Scientist: The target is large ribosomal subunit protein eL13 from a Candidatus Bathyarchaeota archaeon: MSIKAVVYRGRRKRFGKGFSVGELKAAGLSVREALALKIPVDVRRRTSHEENIRVLREYIAIVSRKEGLKEPAPSIGSGGSD

The starting antibody Fv is: VH: QVQLLESGAELARPGASVKLSCKASGYVSPVGLWQWVRQRPGQGLEWIGAIQAEFGDIRYSQKFKGKATLTADTSSSTASMQLSSLASEDSAVYYCARTFQYNSYWGQGTSVTVSS VL: DIQMTQSPSSLSASLGGKVTITCKANQDINGYLAWYQHKPGKGPRLLIYYASKLKSGISSRFSGSGSGRDYSFSISNLEPEDAATYYCLQEYSDTLTFGGGTKLEIK

This is the structural model for those sequences.
């Protein structure tokens, strides 16, 4: 599962290198957490776009509910047996 | 409320290995990080490393590369840390934590004593 | 790994007083700094995150500020239960680093 940040050149949208630090903060993520979740990060970009923040929030919601990521925490035993 | 249940105290000889475990009881975010921290007697807290089990992301402090090995099992909500080639400086209290965003849950600490 | 220099290493203060602790990183950490309280026999407790944001349920007597490499943490109107060791933690990079700690004694 891969998510992409958008950036703007004038009024045109393109996919950028990654989410800015400001966008991560607005979504409640540290840089460490973003990297752990395979979220691309661009530490040099200073813009913060609301649609990128929404993408991050939706991604967090999706991966928190994804198959194999159960709520509440799973109880399957170590070693692949249950 | 989430509780982290850490394995019991360890006594080991130099050169041996020990494996510490930490289990979450209750609900935790499925995308959180397991963190490990230690405190040697009279010293401050040292960050050892973290594992994100669901995506398989593992990071170590430079000091602990080769010393610590982190694993985790999402099905049992359990994280483990193996400490290898133990030396006297590895005698410490080891804490586990489960963190996501600004929420954190910490264990009470597990003592490891390395003596000849 | 990012290095954190925390000072002072210890201090003693009177009830009702105010103390200030500082941390300096060896590079810009963009406000990704947390402050923890640690008491013997207990796990660390998060007080402040993102340099200045108070964790829910933590007294407003605790405060933090700073940016770039330089960060400060203060406790006002000191109470006996504030006796503890305090640590900064940088969360900017993919590895985390504690400051050396500040042991606070209440006289």
């Amino acid at each position: 599962m891969s998510i992409k940040a958008v950036v703007y050149r004038g009024r045109r949208k393109r996919f950028g290198k990654g989410f800015s630090v400001g966008e991560l903060k607005a979504a409640g993520l540290s840089v460490r957490e973003a990297l752990a979740l395979k979220i691309p990060v661009d530490v040099r970009r200073r813009t913060s776009h609301e649609e990128n923040i929404r993408v991050l929030r939706e991604y967090i919601a999706i991966v928190s509910r994804k198959e194999g990521l159960k709520e509440p925490a799973p109880s399957i035993g170590s070693g692949g047996s249950d | 409320q989430v509780q982290l249940l850490e394995s019991g105290a360890e006594l080991a000889r130099p050169g041996a290995s020990v494996k510490l475990s930490c289990k979450a009881s209750g609900y935790v975010s499925p995308v959180g990080l397991w963190q490990w921290v230690r405190q040697r007697p009279g010293q401050g807290l040292e960050w050892i490393g973290a594992i994100q089990a669901e995506f398989g992301d593992i990071r170590y402090s430079q000091k602990f590369k080769g010393k610590a090995t982190l694993t985790a099992d999402t099905s049992s909500s359990t994280a483990s840390m193996q400490l290898s080639s133990l030396a006297s400086e590895d005698s410490a209290v080891y804490y586990c934590a489960r963190t996501f965003q600004y929420n954190s849950y910490w264990g009470q600490g597990t003592s490891v004593t390395v003596s000849s | 790994d990012i290095q954190m220099t925390q000072s002072p290493s210890s201090l003693s203060a009177s009830l009702g007083g105010k103390v200030t602790i500082t941390c300096k990183a060896n590079q810009d950490i963009n406000g990704y700094l947390a402050w923890y309280q640690h008491k013997p026999g207990k796990g660390p407790r998060l007080l402040i995150y993102y340099a200045s944001k108070l964790k829910s349920g933590i007294s407003s007597r605790f405060s933090g500020s700073g940016s770039g490499r330089d960060y400060s943490f203060s406790i006002s109107n000191l109470e006996p239960e504030d006796a503890a060791t305090y640590y900064c933690l940088q969360e900017y990079s993919d590895t985390l680093t504690f400051g050396g700690g500040t042991k606070l004694e209440i006289k």

Where does it sit?

Colleague: On a mostly helical surface, with VH against target R32, A36, L37 and V63, and VL against V21, K25 and V31. Each chain is numbered sequentially, and residues without VH or VL are the target's. All structures and outcomes here are model predictions, untested by experiment.

Scientist: Would you keep the VH E54→Y mutant or drop it?

Colleague: Drop it; predicted binding suffers. This CDR-H2 glutamate has no steady target contact, and the mutant has no reliable pose, so contacts don't explain the loss.

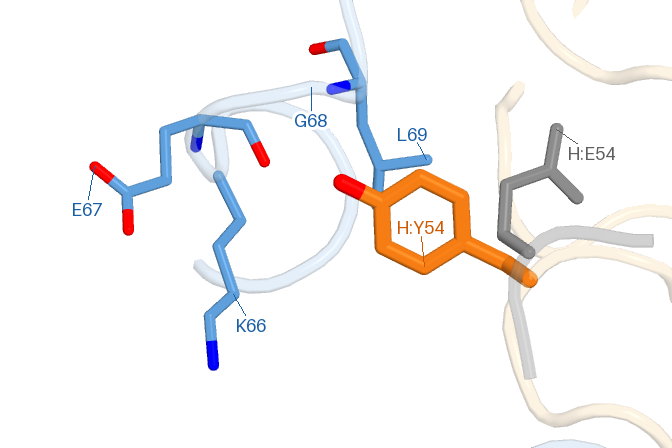
VH E54→Y overlaid near target K66, E67 and L69, with the old side chain gray, the new orange and target residues blue. Dashes in these pictures mark polar contacts in a single prediction; a bond that most other predictions lack is treated as absent in the text.

Scientist: Should VH G26→F + A50→E be avoided?

Colleague: Yes, modelled binding drops. VH G26 in CDR-H1 makes no steady contact, while VH A50 in CDR-H2 grazes R32. Glutamate could in principle pair with that arginine, but no convincing complex emerges.

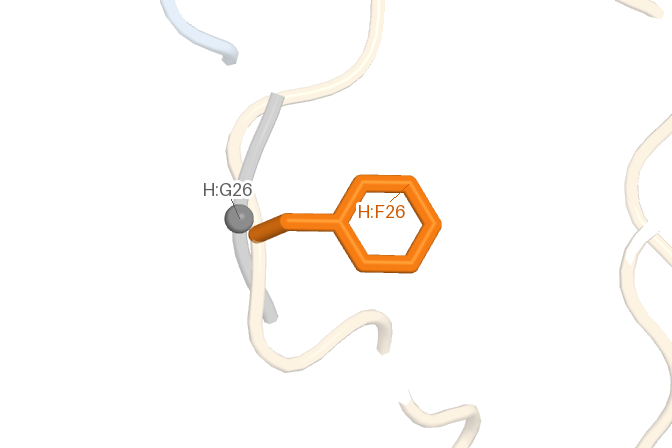
VH G26→F, with no target residue near enough to draw.

Scientist: If we introduce VH G26→R + V31→I, should we expect improvement?

Colleague: No, expect no meaningful change. In CDR-H1, isoleucine keeps valine's packing on L37 and V63 and adds S64, while arginine brushes P72. The pose shifts, gaining a salt bridge from VH R98 to E71 but losing VH Q101's hydrogen bond to G28. The parent stays.

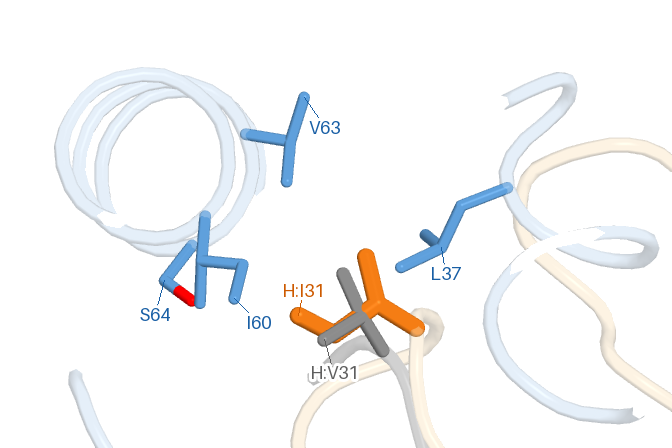
VH V31→I beside target L37, I60, V63 and S64.

Scientist: Keep or drop VH E54→Y + D57→H?

Colleague: Drop it; the prediction is worse, with no dependable pose. VH D57 in CDR-H2 packs on A36 and forms a salt bridge with R32, which histidine cannot replicate. But the tyrosine is unfavorable alone, so histidine's share is unclear.

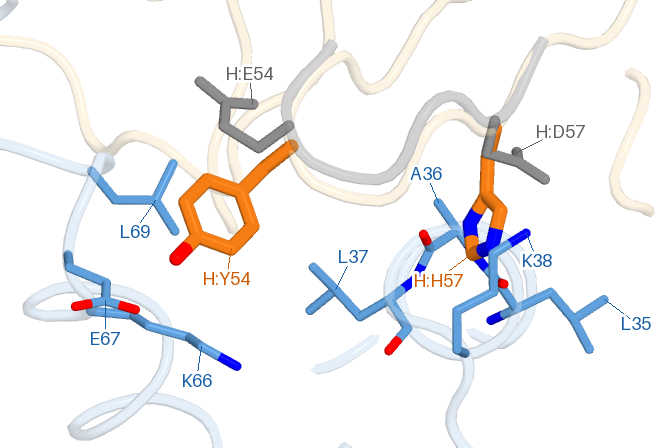
VH E54→Y + D57→H overlaid near target A36, K38 and K66.

Scientist: Should we avoid VH G26→F + L33→Y?

Colleague: Yes, computed binding falls, and the pose is uncertain. VH L33 in CDR-H1 lies against R32, where a ring may be too bulky. The phenylalanine, outside the original interface, could also be responsible.

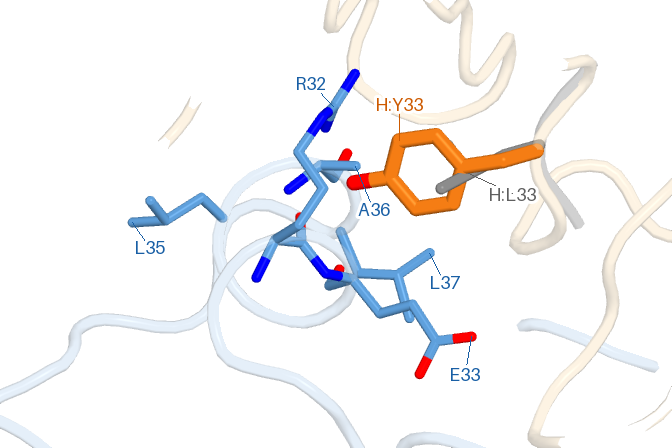
VH L33→Y overlaid near target R32, E33 and A36.

Scientist: Would VH D57→L + R59→E improve the binder?

Colleague: No, expect a decline. VH R59 in CDR-H2 packs against R32 despite their like charges, so reversing its charge looks attractive. But leucine removes VH D57's salt bridge, and with no reliable pose, nothing shows glutamate replacing it.

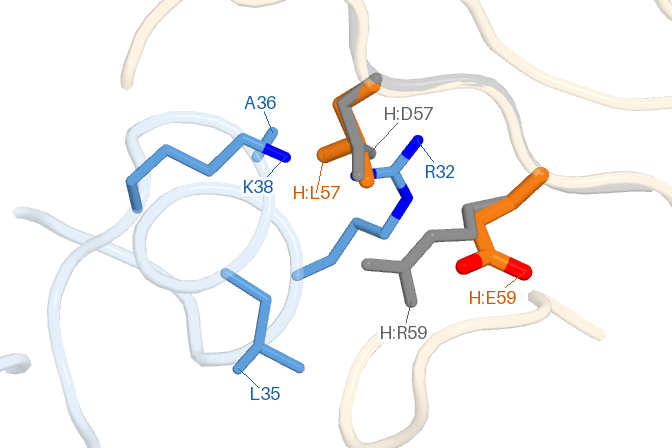
VH D57→L + R59→E overlaid near target R32, A36 and K38.

Scientist: Would you keep VH A50→Y?

Colleague: Keep it; predicted binding improves, making this the parent. Where alanine only grazes R32, tyrosine packs on both R32 and A36. The pose shifts, and R32 loses both its salt bridge to VH D57 and its like-charge contact with VH R59. The added packing and reduced repulsion may outweigh the lost bridge.

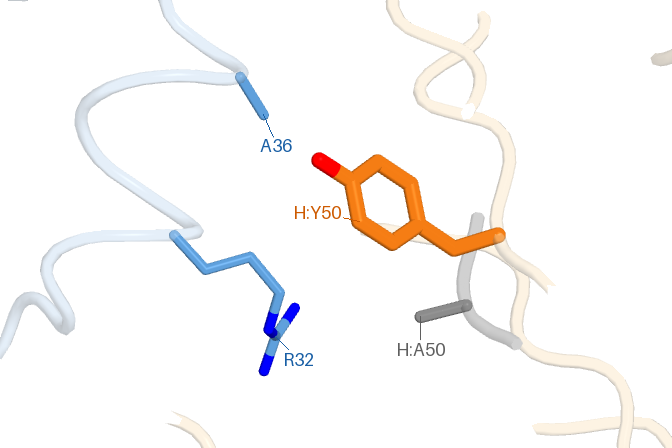
VH A50→Y beside target R32 and A36.

Scientist: Should VH Y50→L + F100→Y be avoided?

Colleague: Yes, modelled binding drops sharply, leaving no credible pose. Leucine removes the ring against R32 and A36. VH F100 in CDR-H3 sits among L29, L37 and I60, where burying a hydroxyl could be costly. Either substitution might be responsible.

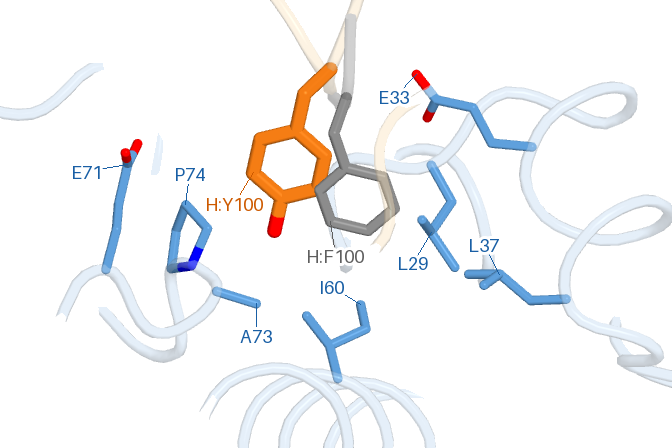
VH F100→Y near target L29, L37 and I60.

Scientist: With VH V28→M + Q52→W, should we expect improvement?

Colleague: No, expect a steep decline and no dependable pose. VH V28 in CDR-H1 only skims L69, whereas VH Q52 in CDR-H2 rests on A36. Tryptophan may crowd that helix, though it isn't tried alone.

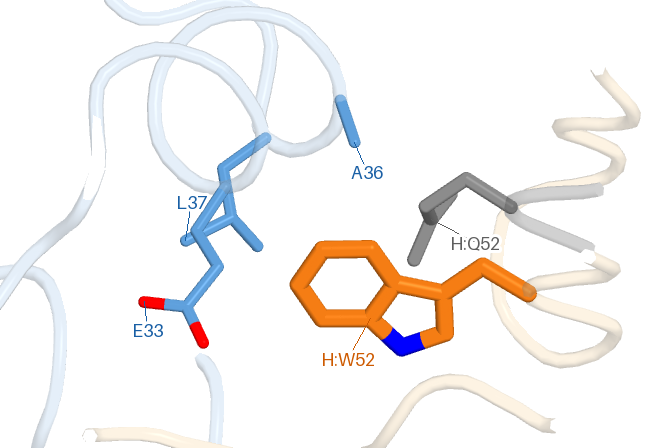
VH Q52→W near target E33, A36 and L37.

Scientist: On this parent, would you keep or drop VH E54→Y?

Colleague: Drop it; predicted binding suffers again. The glutamate still has no steady partner, and the mutant no reliable pose. Its charge might suit the nearby K66, but no contact establishes that.

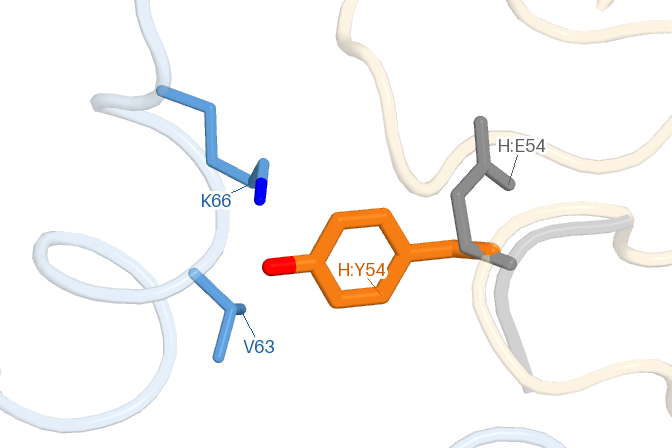
VH E54→Y overlaid near target V63 and K66.

Scientist: Should VL Y32→F + Y92→A be avoided?

Colleague: No, it boosts computed binding and becomes the parent. In CDR-L1, phenylalanine keeps the packing on V21, K25, S30 and V31 but loses the hydrogen bond to L29's backbone. In CDR-L3, alanine gives up most of tyrosine's contact with V31. Meanwhile VL Y50 takes over packing on L29 from VH F100, and VH D57 pairs with K38. That rearrangement may explain the gain, but neither substitution is isolated.

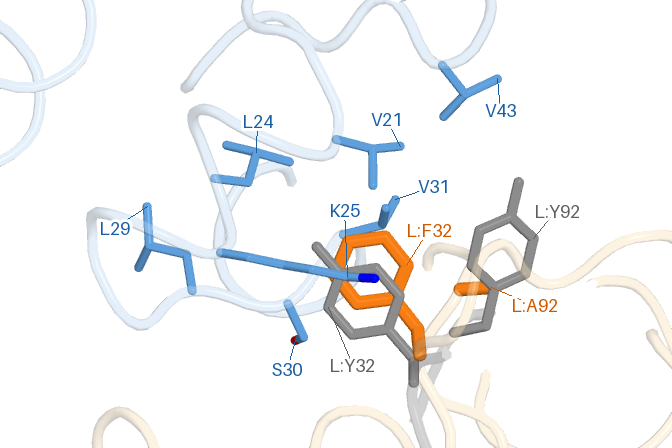
VL Y32→F + Y92→A beside target V21, K25, L29 and V31.

Scientist: If we introduce VL N30→S + Y50→F, should the binder improve?

Colleague: No, expect a decline. In CDR-L1, serine keeps the backbone hydrogen bond to K25 but loses asparagine's packing on V21. In CDR-L2, phenylalanine still covers K25, G28 and L29 but cannot hydrogen-bond to L29's backbone. The pose shifts, and either loss could matter.

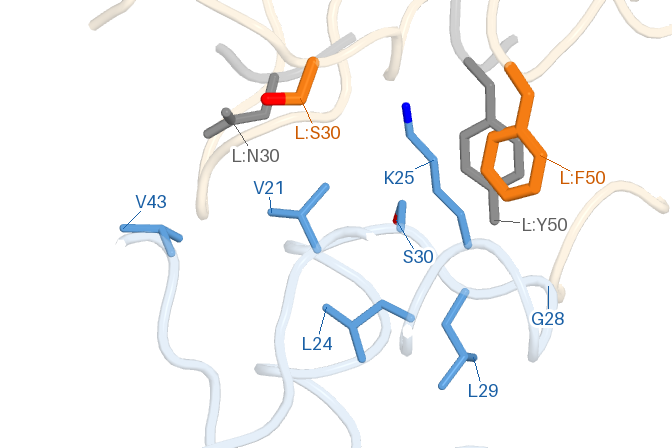
VL N30→S + Y50→F near target V21, K25, G28 and L29.

Scientist: Keep or drop VH Y102→W + VL N30→E?

Colleague: Drop it; predicted binding weakens. Tryptophan in CDR-H3, like tyrosine, only brushes the target around G28 and S30. Glutamate keeps the backbone bond to K25, forms no salt bridge and loses V21, as serine does. VH F100 gains packing on L37, but the bridge from VH D57 to K38 disappears.

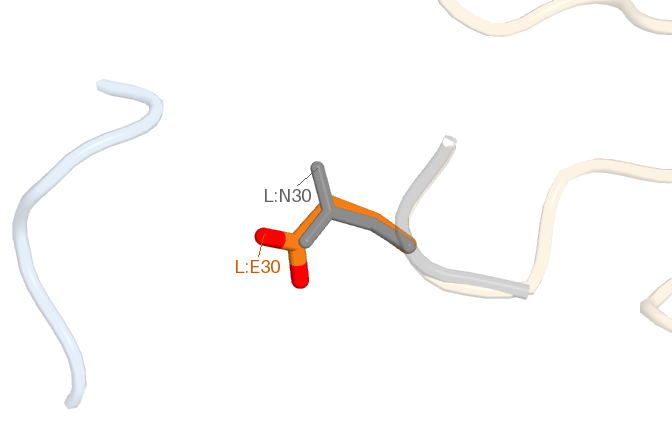
VL N30→E, with no target residue near enough to draw.

Scientist: Should we avoid VH V31→I + Y50→A?

Colleague: No, modelled binding improves greatly, and this becomes the parent. Isoleucine packs on L37 and V63, as valine does. Restoring alanine gives up the ring's packing, while VH D57 switches from K38 back to R32 and VH R59 returns alongside. Isoleucine may fill the hydrophobic patch better, yet it is part of an earlier neutral pair, and tyrosine helps the starting design. The effects seem to depend on context, and neither substitution can claim the gain alone.

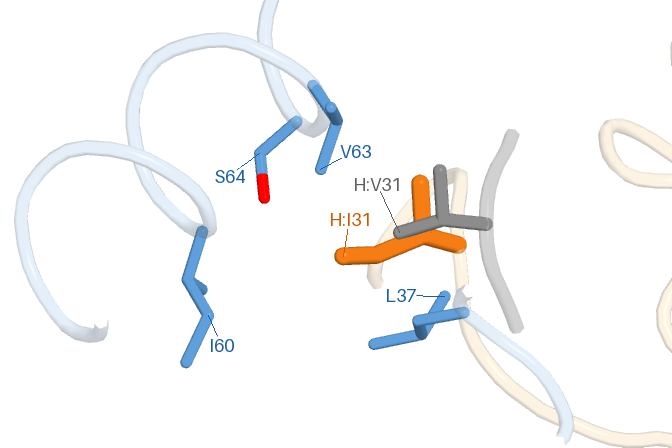
VH V31→I beside target L37, I60, V63 and S64.

Scientist: Would VL G31→A + Y50→R be an improvement?

Colleague: No, expect a large decline. VL G31 in CDR-L1 grazes K25, and VL Y50 packs and hydrogen-bonds around L29; neither replacement holds a steady contact. The pose shifts, VL E91 loses its backbone bonds to V31 and R32, and VH F55 leaves L69. Arginine may be repelled by K25, though alanine could also distort its loop.

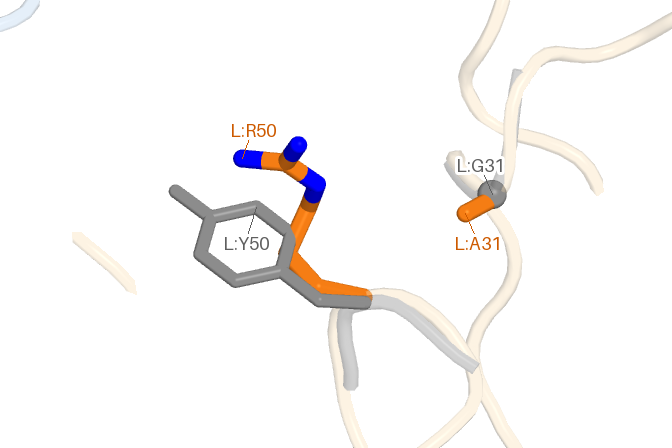
VL G31→A + Y50→R, with no target residue near enough to draw.

Scientist: Would you keep or drop VH A50→I + VL F32→W?

Colleague: Drop it; predicted binding suffers badly, with no convincing pose. Tryptophan may overfill phenylalanine's space among V21, K25, S30 and V31. Isoleucine's branching could be awkward beside R32, though size alone is a poor explanation, since tyrosine fits there earlier.

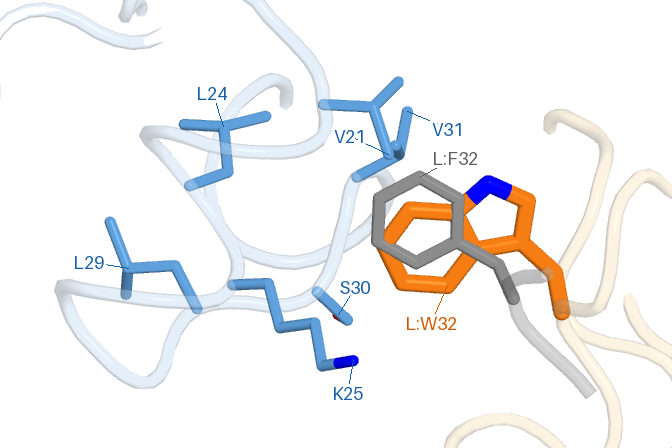
VL F32→W near target V21, K25, S30 and V31.

Scientist: Which design is best overall?

Colleague: The one carrying VH V31→I and VL Y32→F + Y92→A, predicted to bind far better than the start, with a confidently modelled interface: VH: QVQLLESGAELARPGASVKLSCKASGYVSPIGLWQWVRQRPGQGLEWIGAIQAEFGDIRYSQKFKGKATLTADTSSSTASMQLSSLASEDSAVYYCARTFQYNSYWGQGTSVTVSS VL: DIQMTQSPSSLSASLGGKVTITCKANQDINGFLAWYQHKPGKGPRLLIYYASKLKSGISSRFSGSGSGRDYSFSISNLEPEDAATYYCLQEASDTLTFGGGTKLEIK

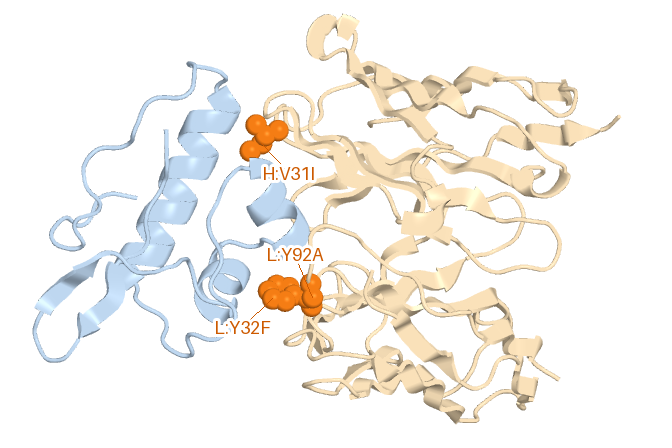
The final complex, with the target pale blue, the binder pale orange and changed side chains as orange spheres.

Scientist: So what does this target want from a binder?

Colleague: The predictions favor hydrophobic side chains on the patch of L37, I60 and V63, supplied by VH I31, F55 and F100. Around R32, they favor an acidic VH D57 with packing from VH L33 and VL L96. At VH position 50, alanine features in the best design, although tyrosine helps the starting one.

Across V21 to V31, they favor VL F32's ring, VL N30's reach to V21, and VL Y50 with its hydroxyl on L29's backbone, alongside a small VL A92. VH Q101, VL E91 and VL D94 add hydrogen bonds involving backbone atoms.

They disfavor tyrosine at VH position 54. Mutants that remove VH D57's charge, replace VL N30 or Y50, or enlarge VH L33, Q52, F100 or VL F32 also fare worse, but those substitutions all come in pairs, so the individual warnings are tentative.